# Fitting a nanobody to a hydrophobic helical surface

A patch of nonpolar side chains on neighbouring helices poses a problem of shape: a binder must cover it closely enough to exclude water while accommodating the polar groups at its rim. Here the patch belongs to the SIS domain of a putative glutamine--fructose-6-phosphate aminotransferase [isomerizing] from *Saccharomyces cerevisiae*, and the binder is a nanobody.

Target sequence: WLTELRRAKRIIMIASKASFHSCLAARPIFEELMEVPVNVELALDFVDRNCCIFRNDVCIFVSRSGETTDTINALNYCIKKEAVTIGVVNCSGSSISRFTHCGVHTNTGPEKGIATTKSYTSQYIALVMIALWMSEDLVS

Starting nanobody: QLQLVESGGGLVQAGGSMRLSCAASRNFDIYLLGWHRQAPGKQRELVAKIFLGFIGYADSVKGRFTISRDNTKNTVYLQMNSLKVEDTAVYYCAALDTITVRYYWGQGTQVTVSS

All structures and outcomes are computed, with each effect judged by comparing predicted interfaces rather than by measurement. Numbering runs sequentially along each chain and follows no antibody scheme. Each mutant is made from and compared with the parent sequence, meaning the best design so far.

## L52V

Shortening Leu52 in CDR2 to valine is predicted to boost binding. Leucine lies against the target's Ile125 and Met129, whereas valine meets only Ile125. The smaller side chain may fit more comfortably, although the contacts alone do not explain the gain. L52V enters the parent sequence.

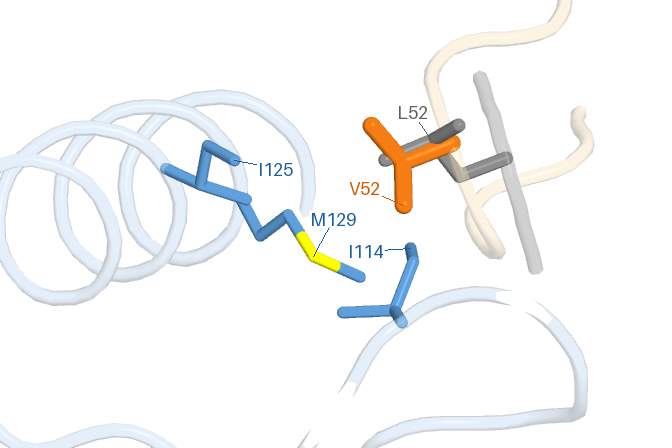
L52V beside target Ile114, Ile125 and Met129, with the old side chain gray, the new one orange and target residues blue. These views use one predicted model apiece and draw its polar contacts as dashes; some don't hold up in repeat predictions, and the text doesn't count them.

## I30L, F54Y, L96H and I99F

These edits, spread over all three CDRs, leave predicted binding about the same and are not kept. The binder's Leu30 reaches target Ile125, Phe99 meets target Ala25 and forms a backbone hydrogen bond with Tyr124, and Tyr54 stays on target Leu132 and Trp133. His96 adds contact with target Glu32, while the binder's Tyr103 loses its hydrogen bond to that carboxylate. Gains and losses may cancel.

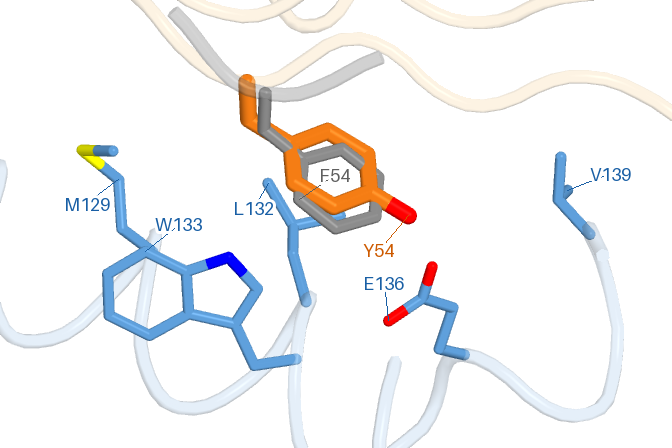
F54Y among target Met129, Leu132 and Trp133.

## Y57V and A58K

This CDR2 pair is expected to leave affinity essentially unchanged. The nanobody shifts, but neither position holds a lasting contact before or after, which may explain the tolerance. The parent sequence stands.

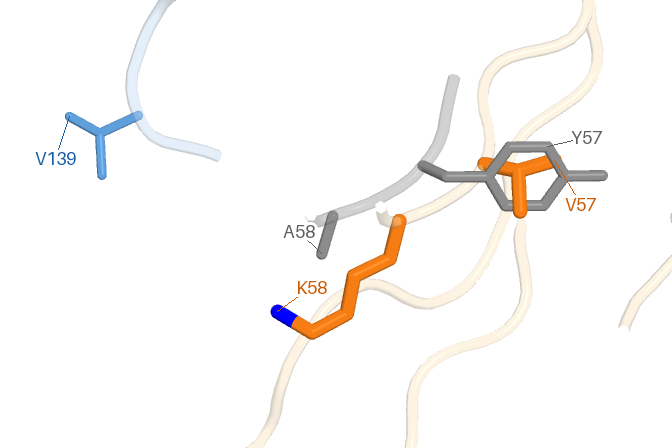
Y57V and A58K with target Val139.

## F51V

Replacing Phe51 in CDR2 with valine is predicted to diminish binding sharply. The parent's ring spans the target's Val128, Met129 and Leu132, and the mutant has no reliable bound position. Valine is probably too short to cover this hydrophobic stretch of helix, and Phe51 stays.

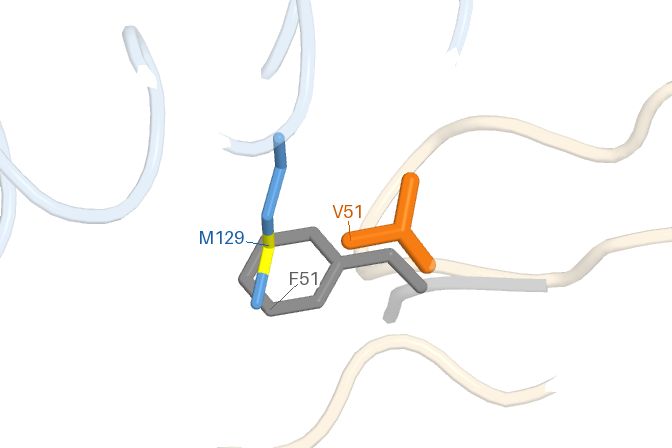
F51V near target Met129, with the parent overlaid on the mutant's pose.

## Y57M, T98M, I99W and V101Y

Together these edits are expected to reduce affinity greatly, and they are dropped. In the parent's CDR3, Thr98 hydrogen-bonds to target Tyr124, while Val101 nestles against target Pro28, Ile29 and Glu32. The mutant cannot be placed with confidence. Added bulk or the lost threonine hydroxyl could be responsible.

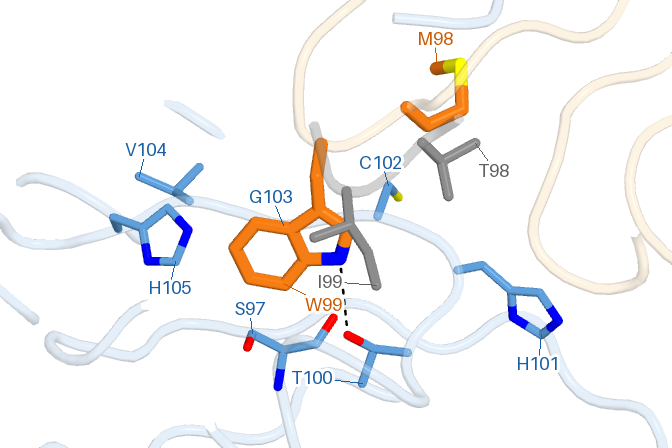
T98M and I99W near target Thr100, His101 and Cys102, with the parent overlaid on the mutant's pose.

## V52L, I55K, Y57P and A58S

This CDR2 mutant is predicted to diminish binding and is set aside. The restored Leu52 regains target Met129 in a shifted pose, while the other edited positions make no persistent contact. The result agrees with the earlier preference for valine, but proline could also strain the backbone.

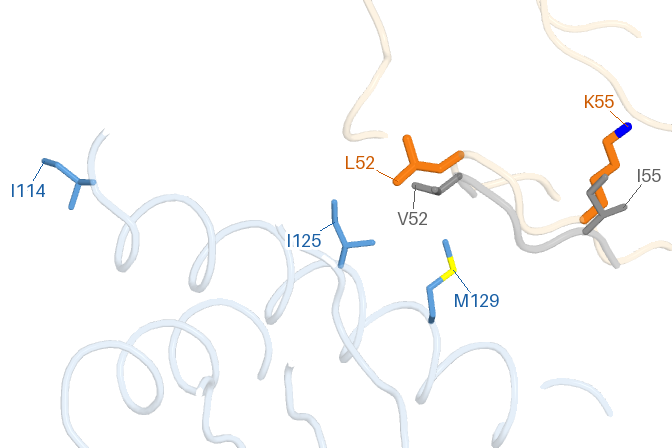
V52L and I55K with target Ile114, Ile125 and Met129.

## A58I

Isoleucine at binder position 58 makes no appreciable difference to predicted binding. Neither side chain settles against the target, so the extra hydrophobic surface apparently has nothing to cover. Ala58 remains.

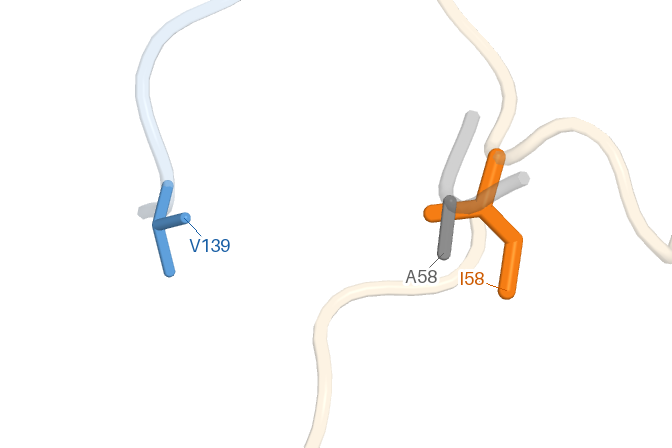
A58I with target Val139.

## V101Y

On its own, V101Y in CDR3 is expected to reduce affinity severely. Valine fits against the target's Pro28, Ile29 and Glu32, whereas tyrosine yields no dependable pose, suggesting too little room for a ring. This edit could by itself account for the loss in the earlier mutant containing it. Val101 is retained.

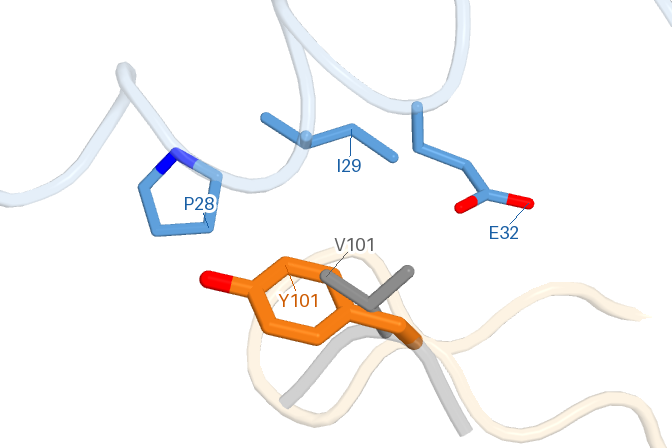
V101Y beside target Pro28, Ile29 and Glu32.

## G53L

Predicted binding holds steady when Gly53 in CDR2 becomes leucine. Glycine only grazes target Met129, while leucine reaches target Thr117 as the nanobody repositions. There seems to be room for a side chain but little reward for this one, and the edit is not adopted.

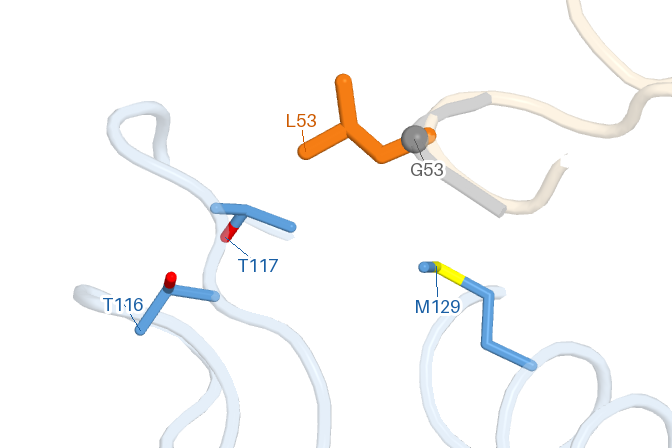
G53L with target Thr116, Thr117 and Met129.

## F54I, I55Y, T98F and I99P

This combination is predicted to diminish binding greatly and is discarded. It removes the binder ring that covers target Leu132 and Trp133, along with the Thr98 hydroxyl near target Tyr124. Proline may also distort CDR3. With no trustworthy pose, the causes cannot be separated.

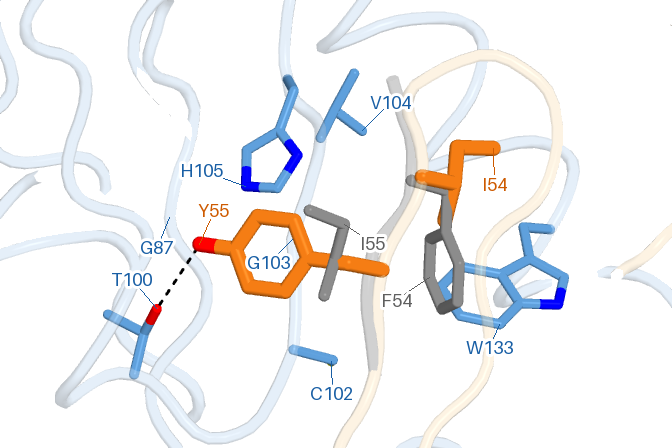
F54I and I55Y near target Cys102, His105 and Trp133, with the parent overlaid on the mutant's pose.

## K49H, A58F, L96I and T98R

A large reduction in affinity is expected from these edits, so none is kept. The parent's Leu96 and Thr98 both rest on target Ile29, and the mutant's placement is uncertain. A long, charged arginine plausibly suits that nonpolar spot poorly, though the other edits may contribute.

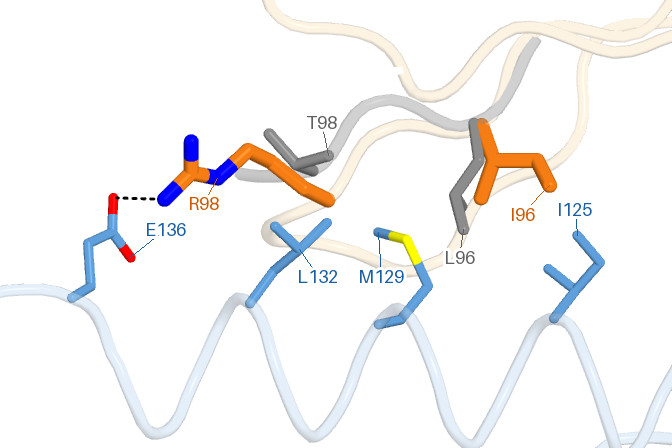
L96I and T98R near target Ile125, Met129 and Leu132, with the parent overlaid on the mutant's pose.

## V52F, G53L, T98Y and I99Q

These edits are predicted to diminish binding steeply, and the parent sequence stands. Aromatic rings replace the binder's compact Val52, on target Ile125, and Thr98, on target Ile29, and no convincing complex emerges. Since G53L alone is tolerated, crowding by the rings is a reasonable but unproven explanation.

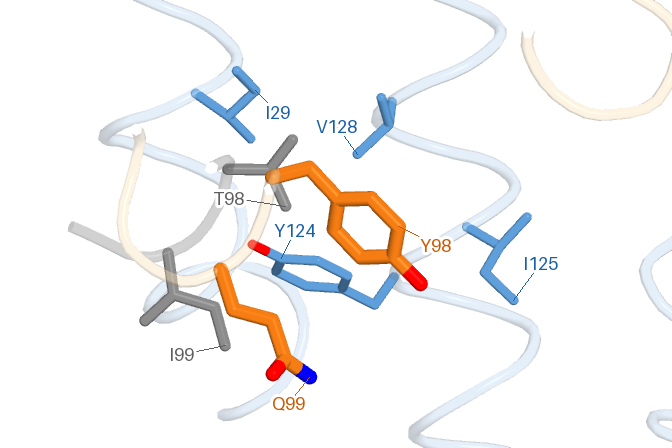
T98Y and I99Q with target Ile29, Tyr124, Ile125 and Val128.

## F54L, L96K, T98D and V101R

This mutant is expected to reduce affinity drastically and is not carried forward. Charges replace the three CDR3 residues that surround target Ile29, and position 54 loses its ring. The binding mode is unresolved, perhaps because stripping water from charged groups against a nonpolar surface is costly.

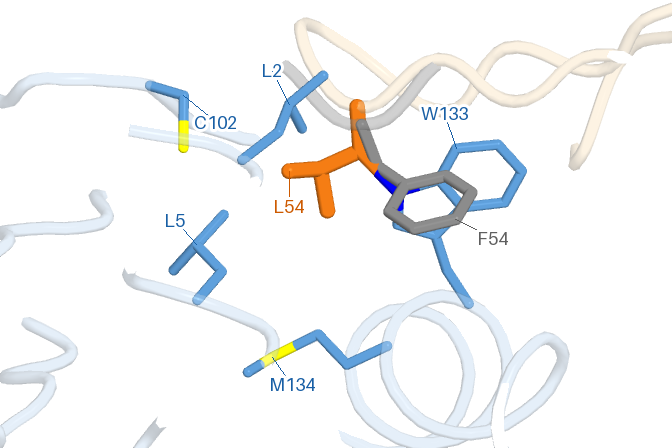
F54L near target Trp133 and Met134, with the parent overlaid on the mutant's pose.

## G56A and Y103R

Expected affinity scarcely moves with this pair, and the parent sequence is unchanged. In CDR3, Arg103 forms a salt bridge with target Glu32 in place of tyrosine's hydrogen bond and packing, possibly an even trade. The binder's Ala56 makes no stable contact, and the pose shifts.

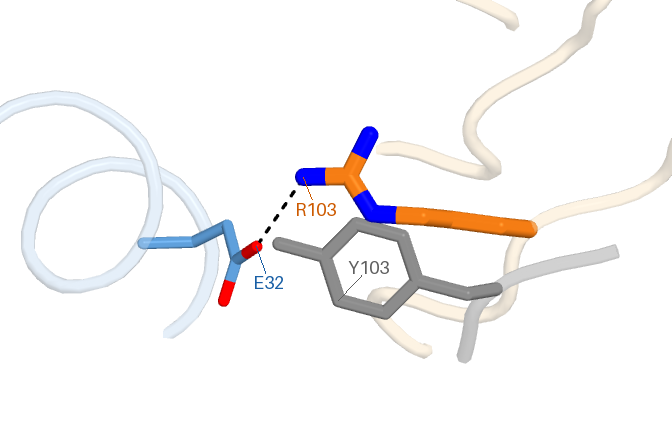
Y103R beside target Glu32.

## F54Y and I99F

Together, these edits are predicted to boost binding, and both join the parent sequence. In a shifted pose, the binder's Tyr54 covers target Met129 as well as Leu132 and Trp133. Phe99 makes a backbone hydrogen bond to target Tyr124, which Ile99 only brushes. Either edit may supply the gain. The same pair is neutral alongside I30L and L96H, suggesting that one or both of those offset it.

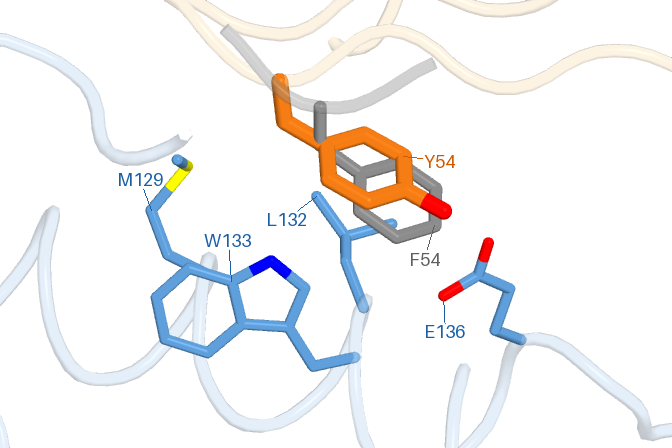
F54Y with target Met129, Leu132, Trp133 and Glu136.

## I30L, G53D, G56A and Y103R

This set is expected to enhance affinity slightly, and all four edits are kept. Leu30 in CDR1 lies against target Ile125, where Ile30 has no regular contact. The binder's Asp53 only skims target Met129, Ala56 stays clear, and Arg103 now makes just a glancing contact with target Glu32. The added nonpolar contact is a plausible source of the small gain, but its effect is not isolated.

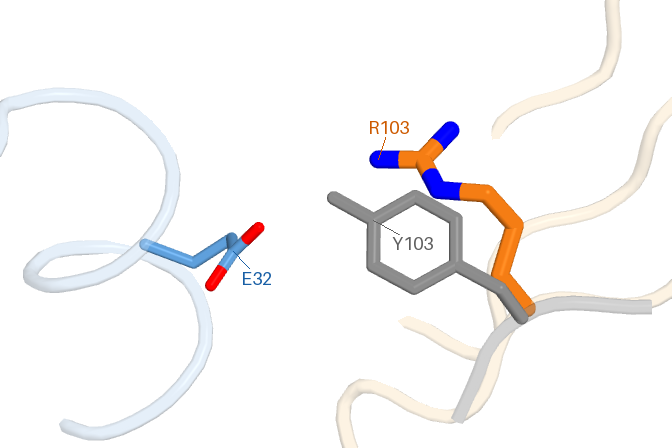
Y103R with target Glu32.

## F28V

Trimming Phe28 in CDR1 to valine leaves predicted binding much as it is. Neither residue engages the target steadily, and target Met129 merely trades contact with the binder's Phe51 for Tyr54. Phe28 stays.

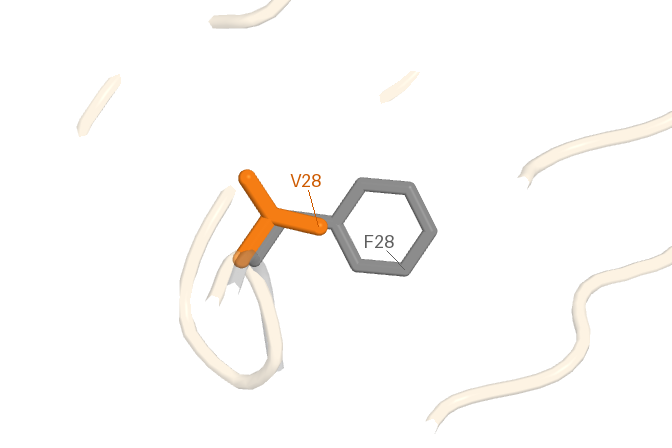
F28V, with no target residue close enough to be drawn.

## The resulting nanobody

The best design carries I30L, L52V, G53D, F54Y, G56A, I99F and Y103R. Its interface is confidently modelled, and it is predicted to bind far better than the starting nanobody.

Final sequence: QLQLVESGGGLVQAGGSMRLSCAASRNFDLYLLGWHRQAPGKQRELVAKIFVDYIAYADSVKGRFTISRDNTKNTVYLQMNSLKVEDTAVYYCAALDTFTVRRYWGQGTQVTVSS

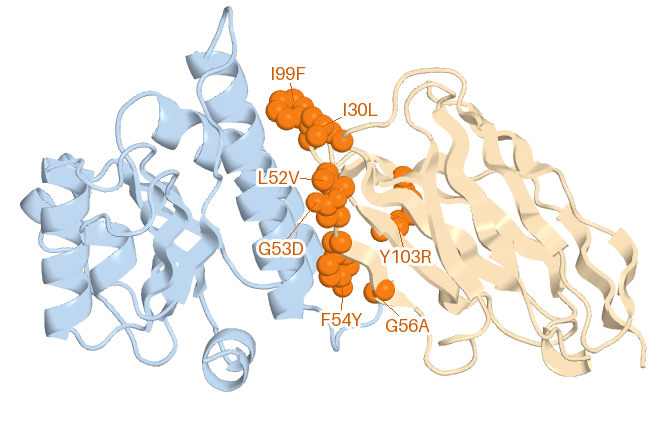
The whole final complex, with the target pale blue, the binder pale orange and side chains that differ from the start as orange spheres.

## What this surface asks of a binder

The predictions favor broad aromatic cover for the target helix running from Ile125 to Trp133. The binder's Phe51 has the clearest support, with Tyr54 alongside it on target Leu132 and Trp133. Aliphatic binder residues complete the cover: Leu32 on target Leu132, and Leu30 and Val52 on target Ile125, with valine preferred to leucine at 52.

Around target Ile29, they favor compact, uncharged CDR3 residues: Leu96, Thr98 and Val101. Thr98 and Phe99 also tie this loop to target Tyr124 through hydrogen bonds. Every mutant lacking Thr98 fares far worse, although none changes it alone.

The changes to avoid, by these predictions, are shrinking Phe51, putting a large ring at 101 and, less certainly, bringing bulk or charge against target Ile29. Edits confined to binder positions 57 and 58 offer little, and a salt bridge to target Glu32 shows no clear advantage over a hydrogen bond with packing.